Mutating a minibinder against a barstar family protein from Gordonia

Target, a barstar family protein from Gordonia (possibly one domain of it): MTTAAFLRHAGRSGAPVAVAPAPLSLFPAELAVRRVDAADTATLDDLFRTVAAAWDFPEYFGAGKDAFDDCMRDLPPRLRTATGAPARGYVTVIERAVELLSSASDEDLAWLATSLVFYRDHYRDEVQPPRGFAVVLRCTEAEVEELRDRWAAAGVTPVVVRDRTGA

Starting binder: SRSDEAVELYYDLYMEFLFRGELDKAEEYIEKAAAVAEEAARRGEREPYYERAHRIFMLSLAEVRRMKREGLGR

The predicted pose of the binder on its target:
Amino acid sequence: MTTAAFLRHAGRSGAPVAVAPAPLSLFPAELAVRRVDAADTATLDDLFRTVAAAWDFPEYFGAGKDAFDDCMRDLPPRLRTATGAPARGYVTVIERAVELLSSASDEDLAWLATSLVFYRDHYRDEVQPPRGFAVVLRCTEAEVEELRDRWAAAGVTPVVVRDRTGA
Amino acid sequence: SRSDEAVELYYDLYMEFLFRGELDKAEEYIEKAAAVAEEAARRGEREPYYERAHRIFMLSLAEVRRMKREGLGR
């Protein structure tokens, strides 16, 4: 599946999570994009801290599943560009995704996977105007099947995305 | 509508070429989407939808032009 098709399906009823073995560096200007290195996310608390930094969560302390849910459902409504144009969607790109929650329980990964679906549903159904929400799991080609299987066991089967060039 | 179908087609093609890094093609199709949205807005179609869409497409067009100037494509 192409990245464009993935984002369209994620904005409807498709899985809001993709596996991408190739780099993704160019995105539409109306999407807010943040990058996270999963090497910094071995535990659930590490994930919360790293994502909070990437999305500039409020500085007040409240780390935990409920506080994370609240902040993920209230991502900035405007792009950080000079114009401050409205954000039309949110994409988190997780580099080295096989390392995500590597020291956490299976239950923690399952909680994360299902929570991403709830965040997508929130932005699609409860926010006006509706916004996209998606996560891209970056890995090597050799890691694609392992990463897909791990997330499928957690309750959300990622789409594999590839964008052909020079064809 | 015809405007809706055309905008959807051109925007989808824009995104496909953008993710491939083919910035000349991405620019072509976002320009086409913007032109359809501008004309639809002038006709008062689905007010204020096409006026807002046109503004968004012009942001994306400006960004593609910046990417091209910075040599970020293929």

Nothing here is measured in a laboratory: every structure and every effect on binding is a model's prediction.

1. Problem: What is the predicted consequence of L23I+L72Q for binding, with the starting binder as the incumbent? Solution: Binding becomes much weaker, and the incumbent stays. Binder L23, in helix 2, and L72, in a loop, only graze target L26, yet the mutant cannot be placed reliably on the target. Branching nearer the backbone at 23 or polarity at 72 may disturb a hydrophobic edge, but such faint contacts explain little.

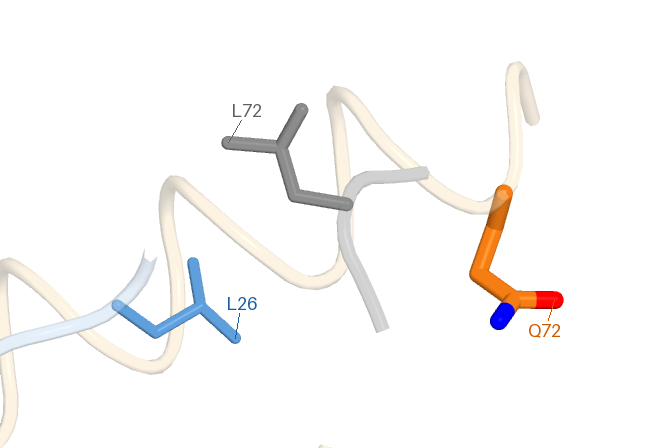
L72Q near target L26, with the old side chain gray, the new one orange and the target blue. Here and below, any dashes link polar atoms that lie close in one sampled model; only those that persist from model to model count as bonds in the text.

2. Problem: Is Y14M+E16F predicted to be affinity-enhancing, affinity-reducing or neutral? Solution: Strongly affinity-reducing, so it is set aside. In helix 1, binder Y14 rests on target P28, while E16 hydrogen-bonds to target T2 and lies against T2 and A4. No dependable binding mode remains. Methionine lacks a ring to lay against proline, and phenylalanine cannot make the hydrogen bond; either could be responsible.

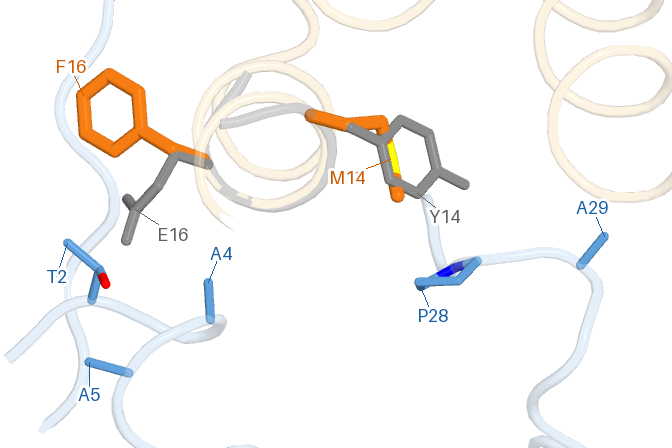
Y14M+E16F with target T2, A4, A5, P28 and A29.

3. Problem: After F19W+E63P, is the binder expected to bind more or less avidly? Solution: Far less avidly, it seems, and the incumbent stands. Binder F19, in helix 1, nestles among target T3, A4, L7, L26, F27, P28 and D163; binder E63, in helix 3, touches target A29. The mutant's position is uncertain. Tryptophan may overfill this largely hydrophobic pocket, or proline may distort the helix.

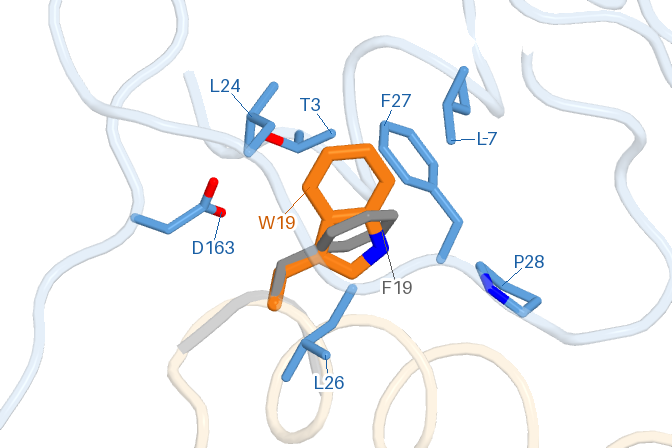
F19W among target T3, L7, L24, L26, F27, P28 and D163.

4. Problem: Does the S60N design lose predicted affinity? Solution: Yes, a great deal, and it is dropped. Binder S60, in helix 3, hydrogen-bonds to target E30. Asparagine can also donate hydrogen bonds, yet this design finds no reliable orientation. The contacts do not reveal why.

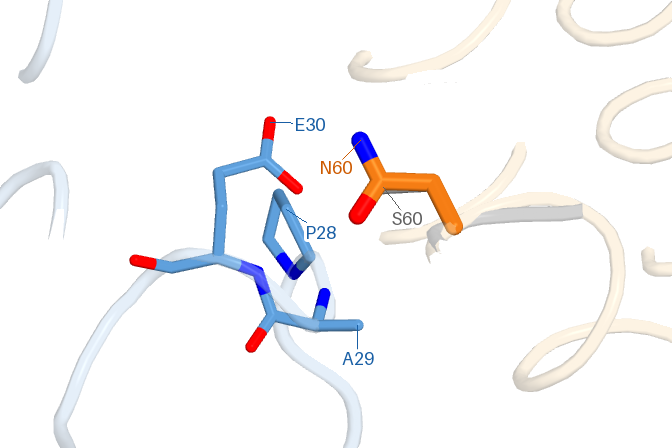
S60N beside target P28, A29 and E30.

5. Problem: What does S60F do to modelled binding? Solution: Binding becomes far weaker, leaving the incumbent in place. The hydrogen bond from binder S60 to target E30 gives way to an ill-defined complex. A bulky ring with no donor is probably a poor neighbor for that carboxylate.

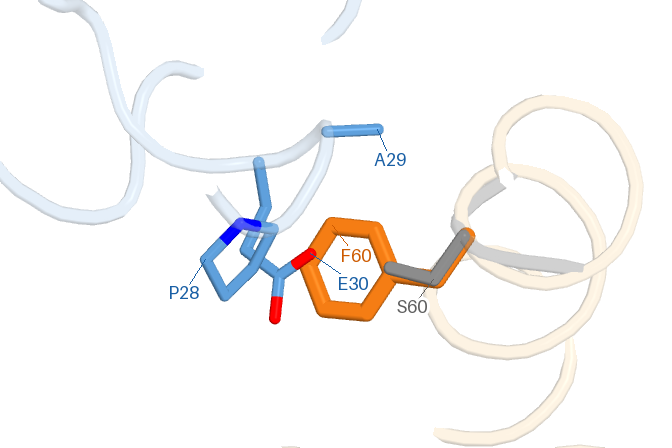
S60F beside target P28, A29 and E30.

6. Problem: Classify the predicted effect of F19L on affinity. Solution: Sharply affinity-reducing, so F19 stays. The binder's ring sits against target L7, L26, F27, P28 and their neighbors, whereas leucine yields no trustworthy placement. Hydrophobicity alone appears insufficient; the pocket probably needs the size and flat face of phenylalanine.

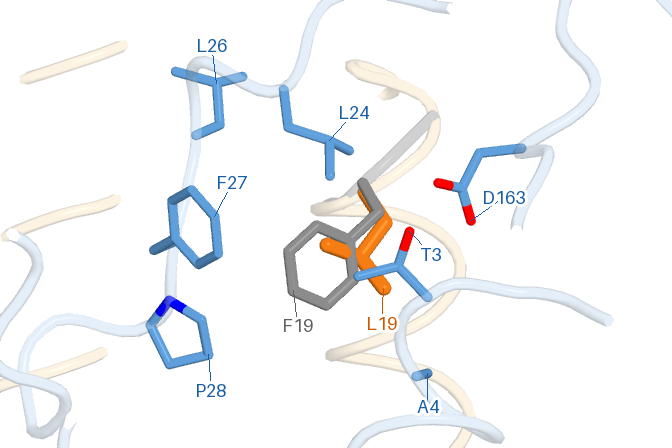
F19L among target T3, A4, L24, L26, F27, P28 and D163.

7. Problem: After Y11H, is binding predicted to be more or less avid? Solution: More avid, it seems, and this design becomes the incumbent. Binder Y11, in helix 1, both hydrogen-bonds to target E30 and lies against it. H11 keeps the bond without the packing. The smaller polar ring may meet the carboxylate more comfortably, though the contacts alone do not account for the gain.

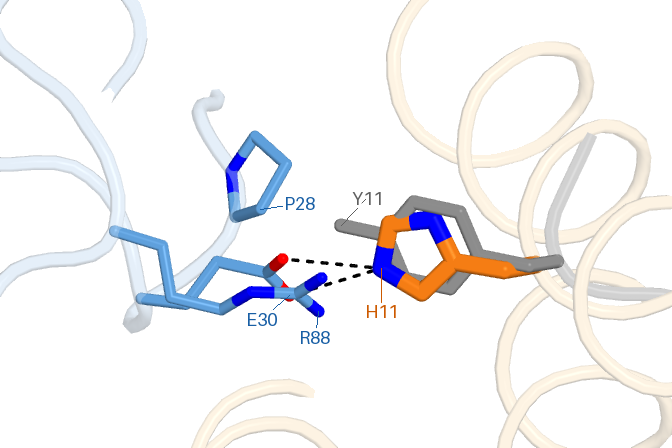
Y11H with target P28, E30 and R88.

8. Problem: Does S60N, now added to the Y11H incumbent, cost predicted affinity? Solution: Yes, heavily, and the incumbent is unchanged. Here binder S60 merely brushes target A29 and E30, so there is little direct contact to lose. Even so, the N60 design has no well-defined binding mode, a result the contacts leave unexplained.

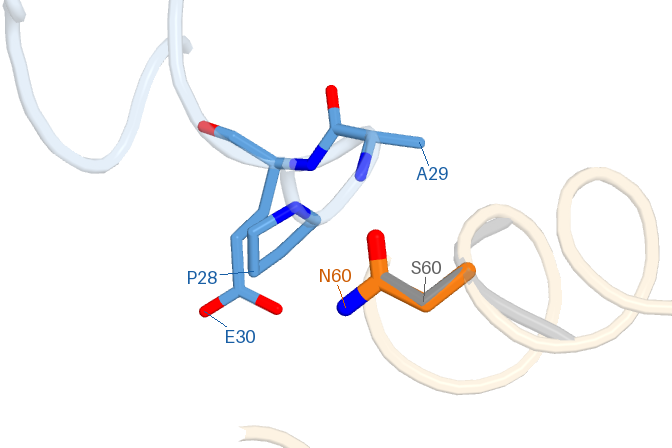
S60N in the H11 binder, near target P28, A29 and E30.

9. Problem: What consequence does H11K have for computed binding? Solution: Binding becomes much weaker, so H11 is kept. The binder's histidine hydrogen-bonds to target E30, and lysine might in principle form a salt bridge there, but no credible complex emerges. Since tyrosine and histidine both make the bond, a donor held on a rigid ring may matter more than positive charge.

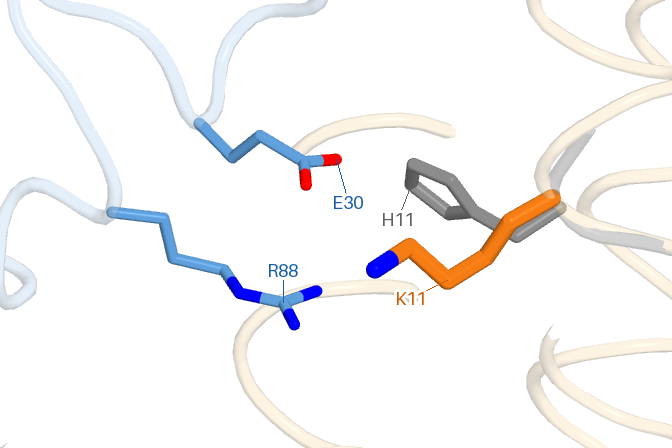
H11K with target E30 and R88.

10. Problem: Classify R20M+S60N by its predicted effect on affinity. Solution: Strongly affinity-enhancing; the new incumbent carries Y11H+R20M+S60N. Where binder S60 only brushed the target, N60 hydrogen-bonds to the backbone of A29 and E30, and also bonds to and packs against the E30 side chain. In helix 1, binder R20 skimmed target D163, and M20 skims D163, R164 and T165. Binder M15 loses contact with target A4 and L7, and binder L18 with target L26. This design differs from design 8 only by R20M, so methionine makes the difference when N60 is present. Removing a positive charge near target R164 may let the binder settle where the amide can bond, but R20M is not tested without S60N.

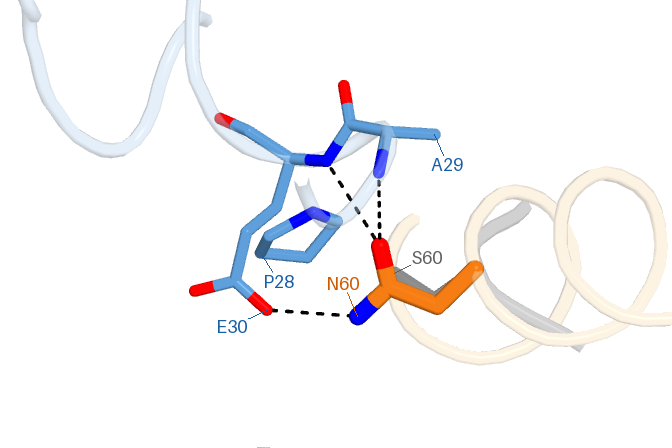
S60N in the M20 binder, with target P28, A29 and E30.

11. Problem: After M20R+E63G, should the binder bind more or less avidly, according to the model? Solution: Much less avidly, it seems, and the incumbent holds. Binder M20 lightly touches target D163 to T165 and binder E63 leans on target A29; the mutant cannot be positioned with any certainty. It restores the R20 and N60 pairing of designs 4 and 8, but glycine also removes a contact and may loosen helix 3, so the causes cannot be separated.

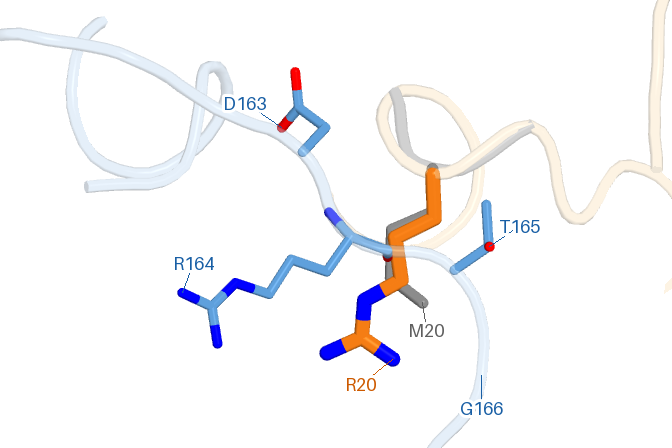
M20R near target D163, R164, T165 and G166.

12. Problem: Does the N60L design lose affinity in the prediction? Solution: Yes, a large amount, so N60 remains. Leucine is about the size of asparagine but cannot reproduce the binder's hydrogen bonds to target A29 and E30, and the complex becomes ill-defined. Together with S60F, this suggests that the position needs a polar side chain.

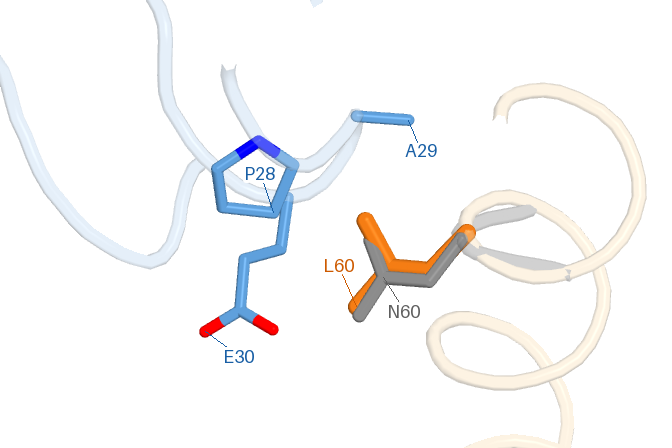
N60L beside target P28, A29 and E30.

13. Problem: How is E16K+M20R predicted to affect binding? Solution: Binding becomes far weaker, and neither mutation is kept. In the incumbent, binder E16 has a salt bridge to target R8 as well as its contacts with T2 and A4, while M20 grazes target D163 to T165. The mutant sits differently, with neither K16 nor R20 in lasting contact. Repulsion between lysine and R8 is plausible, but the return of R20 could also be responsible.

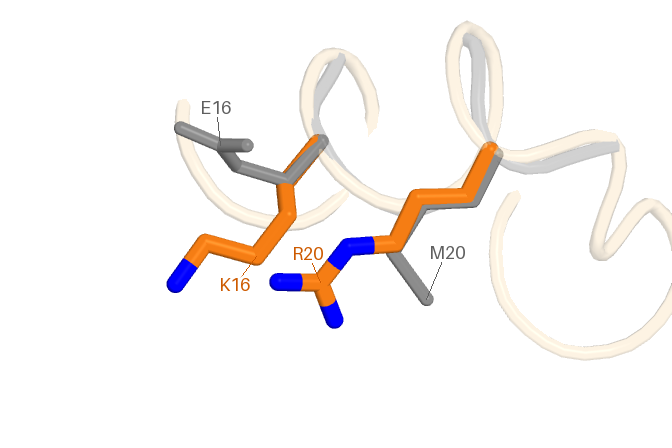
Close-up of E16K+M20R, with no target residue drawn.

14. Problem: Is E16L+F19S computed to enhance affinity, reduce it or leave it alone? Solution: It reduces affinity greatly, and the incumbent stays. Binder E16 bonds to target T2 and R8, and F19 fills its pocket, which now includes target L24. The mutant shifts, and neither new residue holds onto the target. Leucine cannot make those bonds and serine is probably too small for the pocket; their separate costs are unknown.

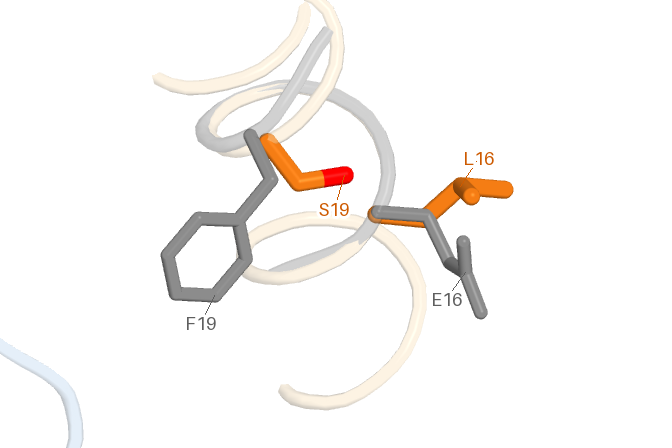
Close-up of E16L+F19S, with no target residue drawn.

15. Problem: After F19M, is modelled binding more or less avid? Solution: Far less avid, it seems, so F19 is retained. The binder adopts another orientation, and M19 keeps none of the ring's contacts with target L7, L24, L26, F27 or P28. As with leucine, a nonaromatic hydrophobic chain appears unable to anchor this site.

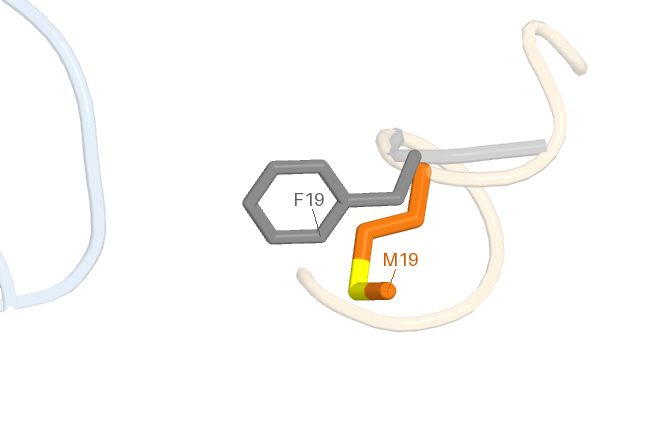
Close-up of F19M, with no target residue drawn.

16. Problem: Does the Y14F design lose predicted affinity? Solution: Yes, much of it, and the incumbent stands. Binder Y14 lies against target P28, whereas F14 makes no persistent contact in a rearranged complex. Only a hydroxyl is removed, and it has no identified hydrogen bond to the target, so the contacts do not explain so large an effect.

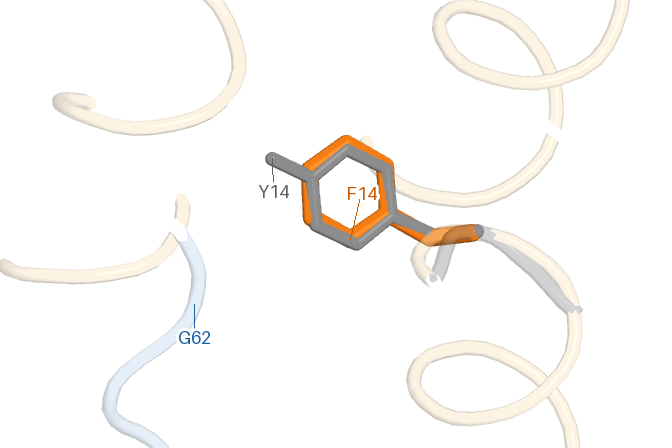
Y14F with target G62.

The best design overall is design 10, Y11H+R20M+S60N, which has a confidently modelled interface and is predicted to bind far better than the starting binder.

Final binder: SRSDEAVELYHDLYMEFLFMGELDKAEEYIEKAAAVAEEAARRGEREPYYERAHRIFMLNLAEVRRMKREGLGR

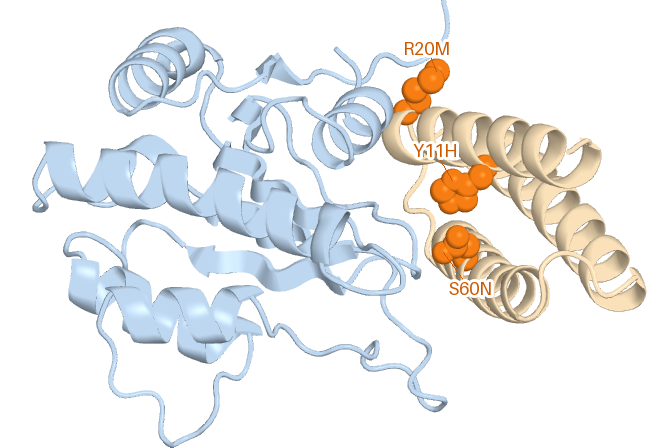
The final complex, with the target pale blue, the binder pale orange and the mutated side chains as orange spheres.

The predictions favor a hydrophobic anchor flanked by polar contacts. At the center, binder F19 fills the pocket around target L7, L24, L26, F27 and P28. Binder Y14, M15 and L18 cover target P28, and binder M67 and L72 meet target L26. On one side, target E30 favors hydrogen-bond donors: histidine at binder position 11, and asparagine at 60, provided position 20 is methionine rather than arginine. On the other, the acidic binder E16 pairs with target T2 and R8, though it is never mutated alone.

The predictions argue against leucine or methionine at 19, lysine at 11, phenylalanine at 14, nonpolar side chains at 60, and R20 together with N60. The substitutions at 16, 23, 63 and 72, like tryptophan or serine at 19 and methionine at 14, fare poorly only as parts of pairs, so the case against each is less certain.